# A minibinder on the surface of HybE

The binder covers a patch of the [NiFe]-hydrogenase assembly chaperone HybE where strands, their adjoining loops and a helix lie side by side. A 63-residue minibinder meets this surface with its second and third helices.

Target sequence: MHAENPAARIKAVFRRIHVERMAGLPLLNPALEVAAVGFSRHSDDWRGVLVTPWGINLLLLPAVEDWPVPPPLERAFRQYPAGSFAFLPNHEEGLGDYLACPLISDMKPFADQETALATARACLIALDIAPGQTPADAPGAPDSLERRRFLLRGMKE

Starting binder: MSKEEEVQELLKELAEIAEDENASQTKRLIARVAIELAEENEKMSSESKVILLSAFLEEIKKQ

Predicted complex (target, then binder):
């Protein structure tokens, strides 16, 4: 369980995985780097998006002690305004148990890190928007300017 | 067909997936994300939008 936002720990662990296990593999996009995007508390979960040179994944980490983890290869489900999302259990030394939902598996089309980060931020925004609802219609949604600034942060370069 | 017309055709196909009740939630999410990125990024060229939107569509088809 993580009492505080685990983003820095996630980034450190996956940077290590990049160097130790993934470096040199032809499926990697060398223009990209590990980033932990938008991790915040959502009920009993730390929810955010992990960007790596080999994929974009929605992650859940425990924010409480009694955090259920399904058996290997079995799915856990979470309900968000956008719908029901399926997660697979994972474990990494230095991070512990977590749940992962793959979003993007082919990272080659991303020309730069800023586009990958914008994609991750857009995924987070979209999770909290019901089907058929516009971002402006969502309860508590940021206004269009705030949302645009969040989505496009860093893309100026 | 111009690149701007290609963008509109890709956006139309993605919009259909985003509203498809038979598609998985991940496919629908990625389709909505693709549309939002193309519409909110006014500095991205139509050629770059075609590349990015085509890539999102191919990702959806793999799932």
């Amino acid at each position: 369980m993580h009492a505080e936002n685990p983003a820095a720990r996630i980034k450190a662990v996956f940077r290590r995985i990049h160097v130790e296990r993934m470096a040199g593999l032809p499926l990697l996009n060398p223009a990209l780097e590990v980033a932990a995007v938008g991790f915040s508390r959502h009920s009993d979960d730390w929810r955010g998006v992990l960007v790596t040179p080999w994929g974009i994944n929605l992650l859940l980490l425990p924010a409480v002690e009694d955090w259920p983890v399904p058996p290997p290869l079995e799915r856990a489900f979470r309900q968000y305004p956008a719908g029901s999302f399926a997660f697979l259990p994972n474990h990494e030394e230095g991070l512990g148990d977590y749940l992962a939902c793959p979003l993007i598996s082919d990272m080659k089309p991303f020309a730069d890190q800023e586009t990958a980060l914008a994609t991750a931020r857009a995924c987070l925004i979209a999770l909290d928007i019901a089907p058929g609802q516009t971002p402006a219609d969502a309860p508590g949604a940021p206004d269009s300017l705030e949302r645009r600034r969040f989505l496009l942060r860093g893309m100026k370069e | 067909m111009s690149k701007e017309e290609e963008v509109q055709e890709l956006l139309k196909e993605l919009a259909e997936i985003a509203e498809d009740e038979n598609a998985s939630q991940t496919k629908r999410l990625i389709a909505r994300v693709a549309i939002e990125l193309a519409e909110e990024n006014e500095k991205m060229s139509s050629e770059s939008k075609v590349i990015l939107l085509s890539a999102f569509l191919e990702e959806i088809k793999k799932q």

Nothing here is measured in a lab: the structures and the effect of every substitution are computed predictions. Each round modifies the best design so far and is compared with it. Substitutions are always in the binder, and the partners they touch belong to the target.

## The strand, its loop and the neighboring helix

Q: In helix 2, I30 rests against target strand residues L103 and I104. What does I30F do?

A: The variant scores far below the starting design. No reliable pose emerges, so we can only infer that the ring is too bulky for this spot.

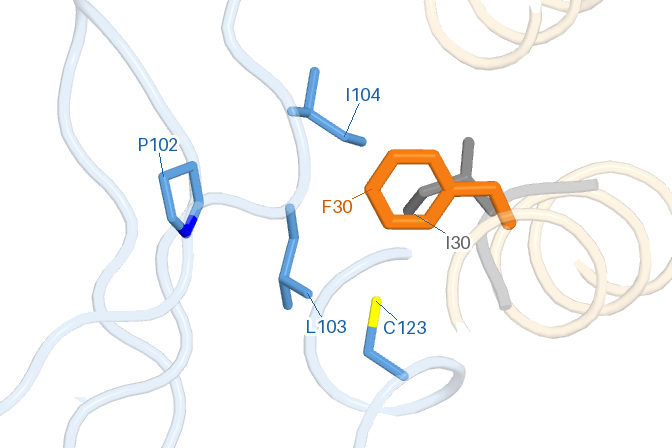
I30F near target L103, I104 and C123, with the old side chain gray, the new one orange and target residues blue. In every panel, a dashed line is a polar contact in that particular model; the text counts only contacts that most of the models share.

Q: Farther along helix 2, L37 lies on target A118 and T119. How does L37N fare?

A: Predicted affinity stays about level, and the substitution is not kept. N37 hydrogen-bonds to T119, while binder I30 loses touch with the strand. The polar contact may offset the lost packing.

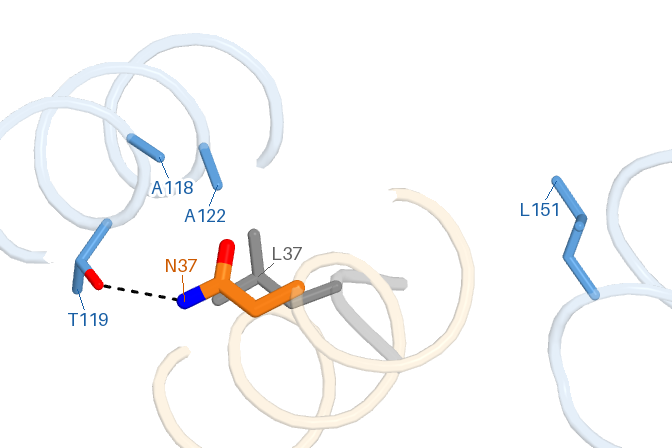
L37N beside target A118, T119 and A122.

Q: In helix 3, E59 leans on target I104 and S105, hydrogen-bonding to S105 and to the backbone of S105 and D106. What follows from E59P?

A: It is predicted to diminish binding, and the pose is uncertain. Proline cannot reproduce the carboxylate's hydrogen bonds and may also distort the helix.

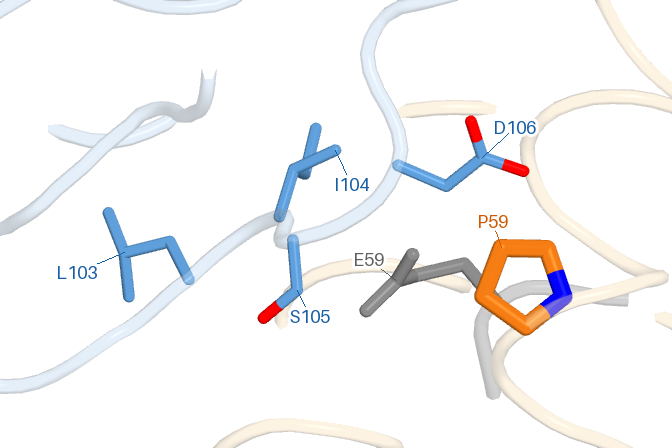
E59P beside target I104, S105 and D106.

Q: What about E59K, at the same position against the target's S105–D106 loop?

A: Predicted affinity decreases, again without a dependable pose. Lysine suits a helix but cannot accept hydrogen bonds, so the missing carboxylate plausibly explains both results.

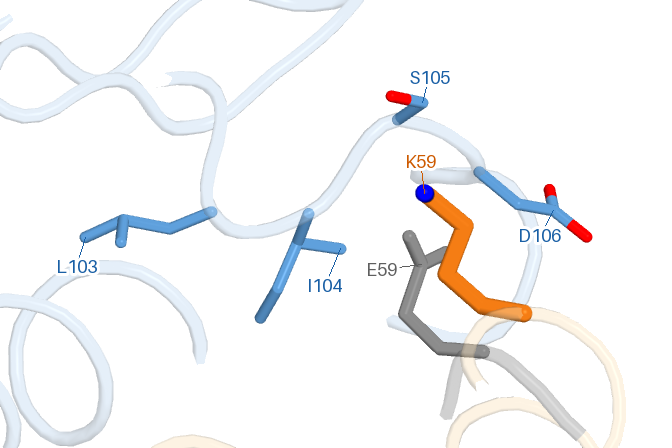
E59K beside target I104, S105 and D106.

Q: In helix 2, R32 grazes target A82, A126 and I129, and V33 sits on A122 and C123; L53 in helix 3 has no lasting partner. How does R32A/V33L/L53M compare?

A: It scores far below the starting design and yields no trustworthy pose. Leucine might crowd position 33, but no substitution can be singled out.

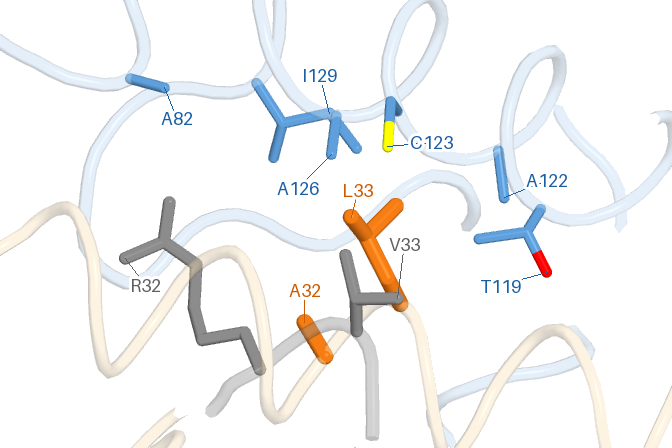
R32A and V33L near target A122, C123, A126 and I129.

## Along helix 2 and across to the loop

Q: E36, in helix 2, forms a salt bridge with target R147. What happens with E36I?

A: Predicted affinity increases sharply, and this becomes the best design so far. I36 packs against A122. Covering that nonpolar helix surface seems to be worth more than the salt bridge, perhaps because a charge there is costly to shield from water.

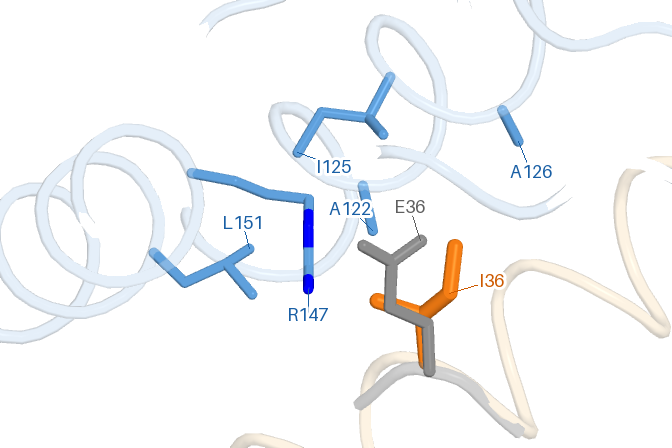
E36I among target A122, I125, A126 and R147.

Q: E19 in helix 1 brushes target G132, Q25 at the start of helix 2 contacts F85, and L37 covers A118, T119 and A122. Where does E19Y/Q25N/L37F land?

A: It scores below the best design so far. Y19 remains peripheral, N25 touches G83 and F85 and hydrogen-bonds to the S84 backbone, and F37 shifts onto T115 and A118. Binder E59 and Q63 lose their bonds to the D106 and L103 backbones, respectively, suggesting a disturbed fit whose source is unresolved.

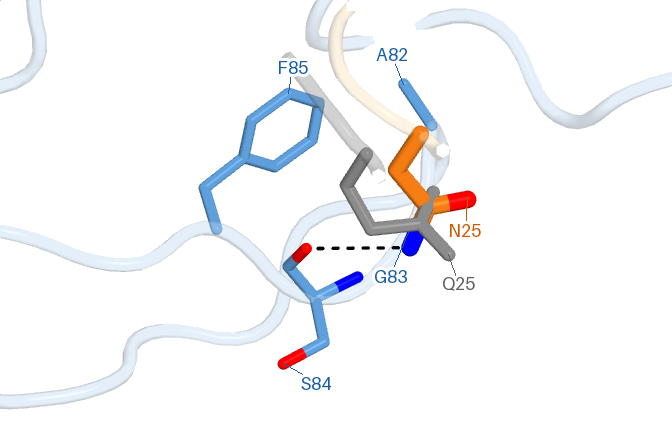
Q25N beside target G83, S84 and F85.

Q: E40 in helix 2 skims target R148, E42 in the following loop has no regular partner, and E59 bonds to the S105–D106 loop. What does E40N/E42G/E59K do?

A: The combination is predicted to diminish binding. N40 and G42 make no persistent contact, and K59 rests on D106 without the former hydrogen bonds. That echoes E59K alone, though the other substitutions may contribute.

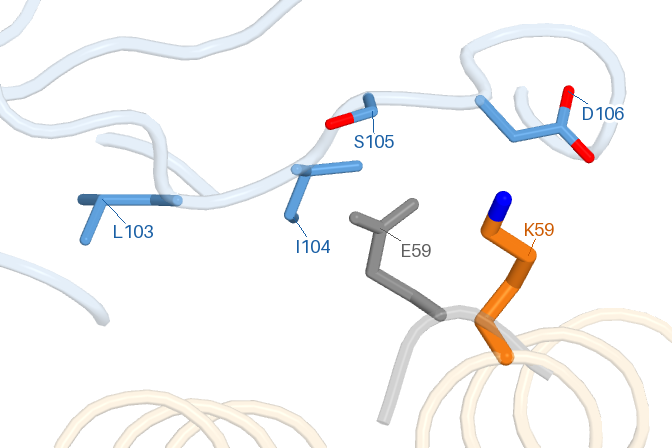
E59K near target I104, S105 and D106.

Q: Q25 sits against target F85. What is the effect of Q25L on its own?

A: Predicted affinity decreases. L25 spreads over A82, G83, S84 and F85, but binder I30 loses L103, L37 loses A122, and Q63 loses its bond to the L103 backbone. Extra packing at this end may nudge the rest of the binder out of place.

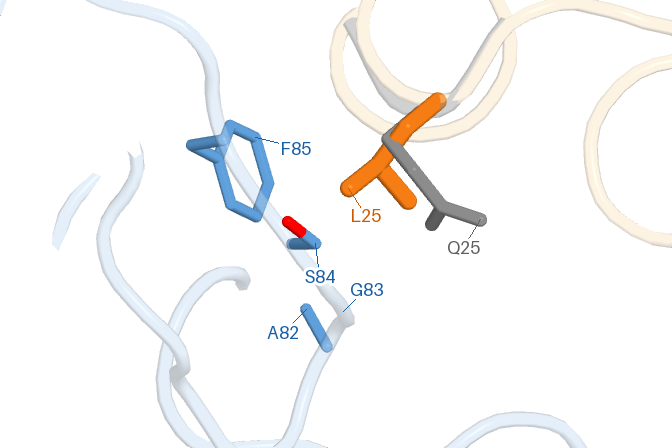
Q25L beside target A82, G83, S84 and F85.

Q: With I36 next door, L37 covers target A118, T119 and A122. How does L37N fare now?

A: This time it scores below the best design so far. N37 again hydrogen-bonds to T119, while binder I30, F56 and Q63 each give up contact. Leucine reaches A122 in this background, so there is probably more to lose by replacing it.

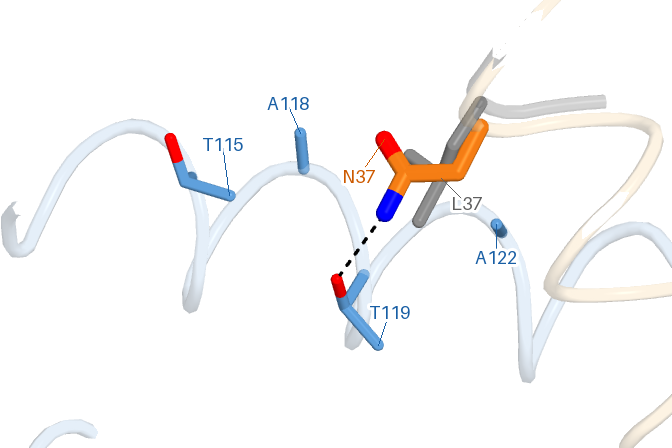
L37N beside target A118, T119 and A122.

## The target's helices and the flanking positions

Q: I36 packs against target A122. What does I36M bring?

A: It is predicted to boost binding greatly and is carried forward. M36 reaches A122, I125, A126 and L151. Binder L37 also gains L151, E40 bonds to R148 and N41 meets L152, although L52 leaves F110. The long, flexible side chain appears to draw the target helix bearing L151 into the interface.

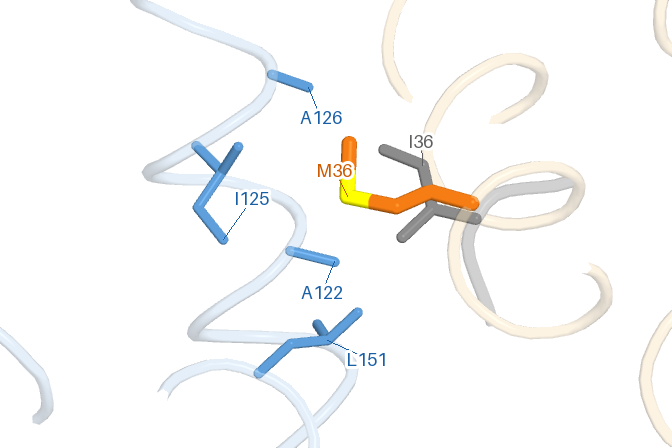
I36M among target A122, I125, A126 and L151.

Q: E40 now lies on target L151 and hydrogen-bonds through its own backbone to R148. What follows from E40N?

A: Predicted affinity decreases. N40 has no stable partner, M36 loses A126 and L151, and binder K43 loses E157. Glutamate's length and charge probably help hold this arginine-rich stretch of the target close.

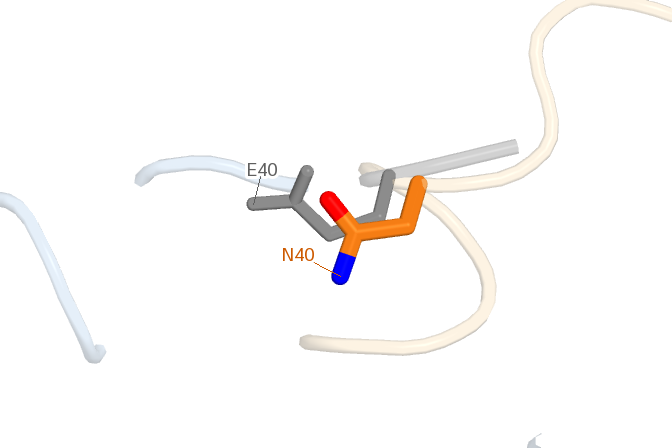
E40N, with the old binder laid onto the new pose and no target residue near enough to draw.

Q: In helix 2, L29 nestles among target F85, A126 and L127. How does L29M compare?

A: It scores far below the best design so far. M29 keeps those partners and adds L103, but binder T26 and I30 lose L103, and Q25 loses S84. New contacts from E42 and L52 do not compensate. Leucine's branched shape may fit better, though the contacts hardly explain so large a drop.

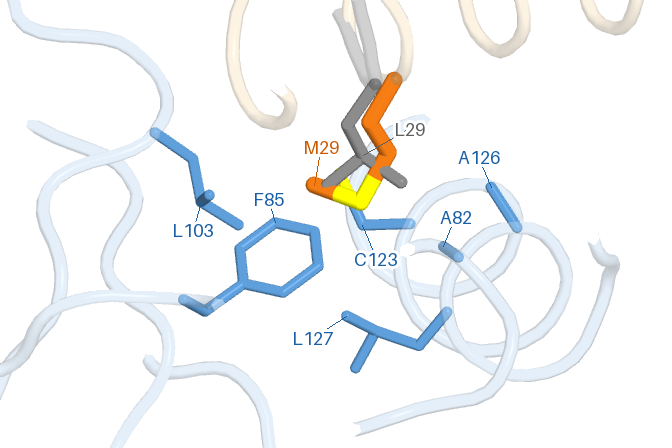
L29M among target F85, L103, A126 and L127.

Q: N41, in the loop after helix 2, touches target L152. What does N41S do?

A: Predicted affinity is essentially unchanged, so N41 stays. S41 only grazes M155 and M36 loses L151, while E42 pairs with R148 and L52 meets T115. This edge seems able to trade one contact for another.

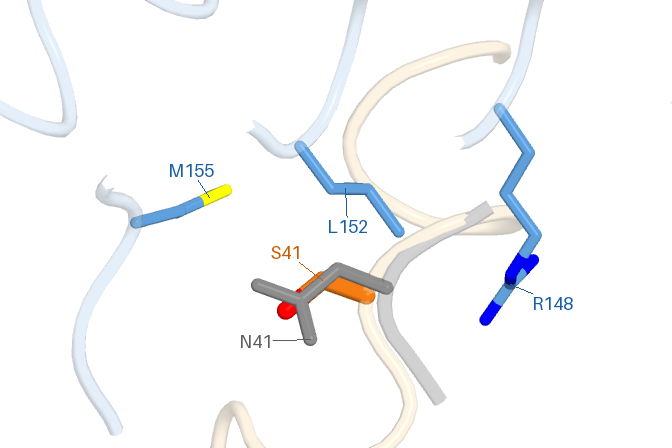
N41S near target R148, L152 and M155.

Q: Near the end of helix 3, K62 forms a salt bridge with target D106. What happens with K62E?

A: The charge reversal is predicted to diminish binding. E62 finds no steady partner, and an E42–R148 salt bridge elsewhere does not make up for it. Losing the attraction to D106, and perhaps being repelled by it, is the likely cause.

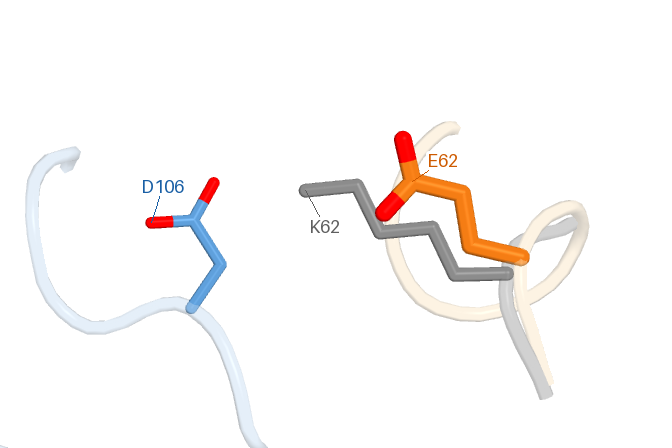
K62E beside target D106.

## Helix 3 and the face of helix 2

Q: Along helix 3, L52 brushes target T115, E59 bonds to the S105–D106 loop, and K62 pairs with D106. Where does L52Y/E59W/K62S land?

A: It scores below the best design so far. Y52 packs on T115 and hydrogen-bonds to T119, W59 covers L103, I104 and D106, and S62 has no consistent contact. The aromatic packing apparently cannot replace the lost polar interactions, though the individual effects are not separated.

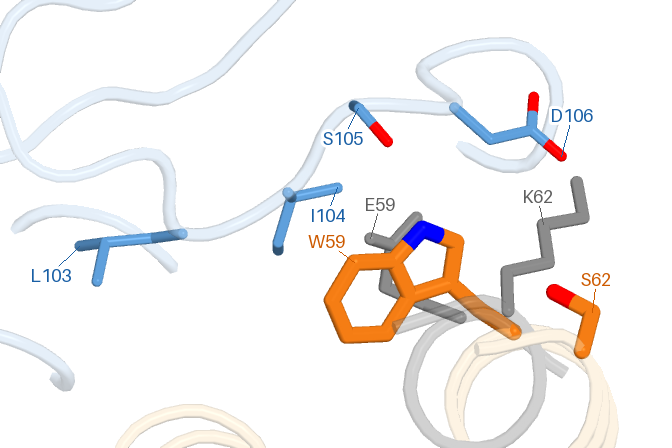
E59W and K62S near target L103, I104, S105 and D106.

Q: T26 in helix 2 rests on target L103, R32 skims A82, A126 and I129, and V33 sits on A122 and C123. What does T26E/R32A/V33F do?

A: Predicted affinity decreases steeply, and no convincing pose is found. Like R32A/V33L/L53M, this variant removes R32 and enlarges residue 33. Either could be responsible, as could a new charge beside L103.

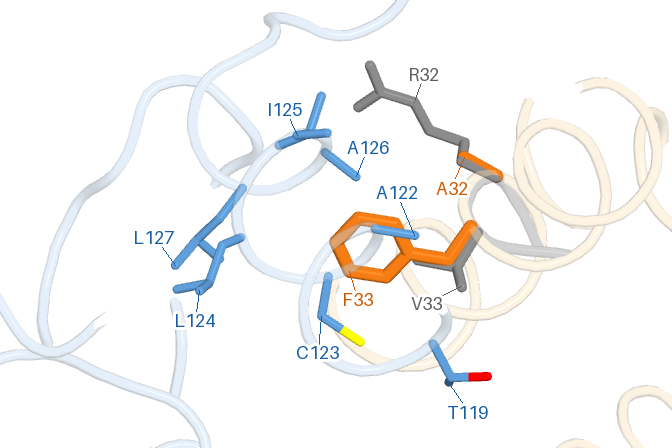
R32A and V33F, laid onto the earlier design's pose, near target A122, C123 and A126.

Q: Q25 contacts target G83, S84 and F85; in helix 3, A55 touches P109 and F56 covers I104 and T119. How does Q25A/A55G/F56M fare?

A: It scores above the best design so far and takes its place. A25 retains G83 and F85, while G55 and M56 only brush the old partners. L29 gains L103, V33 gains T119 and E42 pairs with R148, although T26, M36 and L37 give up some packing. Less bulk may let helix 2 settle differently, but the credit belongs to the set.

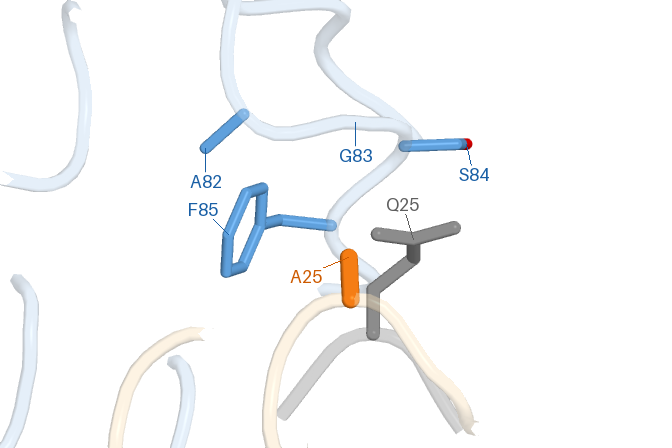
Q25A beside target G83, S84 and F85.

Q: M36 touches target A122, I125 and L151, L37 lies on A118 and T119, and E42 pairs with R148. What follows from M36I/L37V/E42P?

A: The variant scores about level with the best design so far and is not adopted. I36 keeps only A122, V37 keeps only T119, and P42 has no lasting partner. E40 and N41 also lose contacts, while E19 bonds to the G132 backbone. The contacts do not explain why so much loss costs so little, and methionine's advantage may depend on its neighbors.

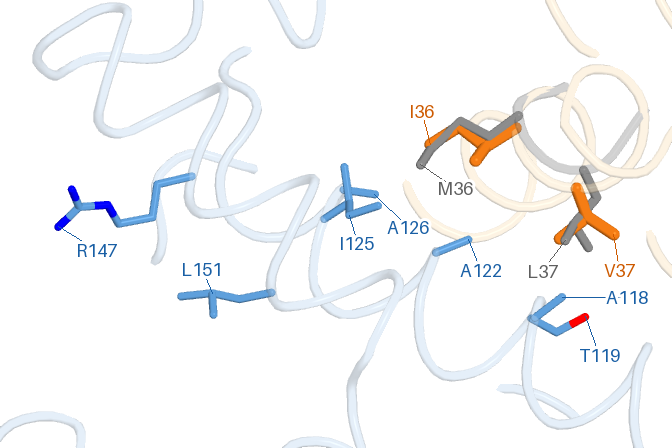
M36I and L37V near target A118, T119, A122, I125 and L151.

## The whole interface

The best design overall carries Q25A/E36M/A55G/F56M. It scores far above the starting design, and its interface is predicted with confidence.

Final binder: MSKEEEVQELLKELAEIAEDENASATKRLIARVAIMLAEENEKMSSESKVILLSGMLEEIKKQ

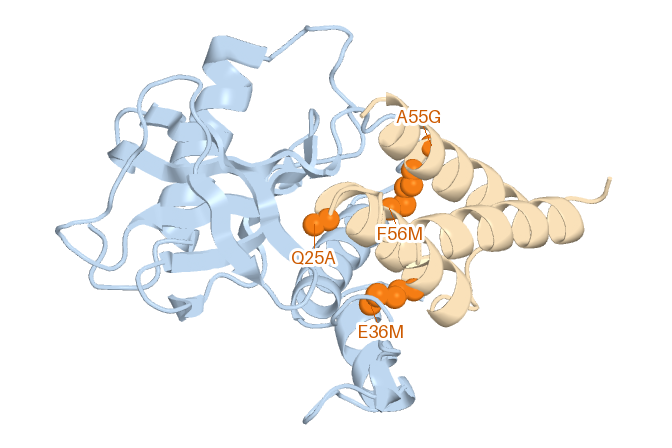
The final complex, with the target pale blue, the binder pale orange and side chains that differ from the start shown as orange spheres.

The predictions favor a closely fitted nonpolar stripe on binder helix 2. L29 sits among target F85, L103, A126 and L127, V33 lies on T119, A122 and C123, and L37 covers A118 and T119. Position 36 does better with a hydrophobic side chain than with glutamate, and methionine there reaches from A122 and I125 to L151.

Around that stripe, the predictions favor glutamate at 59 for the target's S105–D106 loop, lysine at 62 for D106, and glutamate at 40 beside R147 and R148. R32, which bonds to the I129 and A130 backbone in the final model, is prudent to keep, though it is never tested alone. Smaller side chains at 25, 55 and 56 are favored as a group, and position 41 tolerates serine.

The predictions argue against phenylalanine at 30, methionine at 29, leucine at 25, asparagine at 37 once 36 is hydrophobic and, less certainly, anything larger than valine at 33. They also discourage removing the charges at 40, 59 and 62. On this surface, added contact at one position often comes with a poorer modelled fit elsewhere.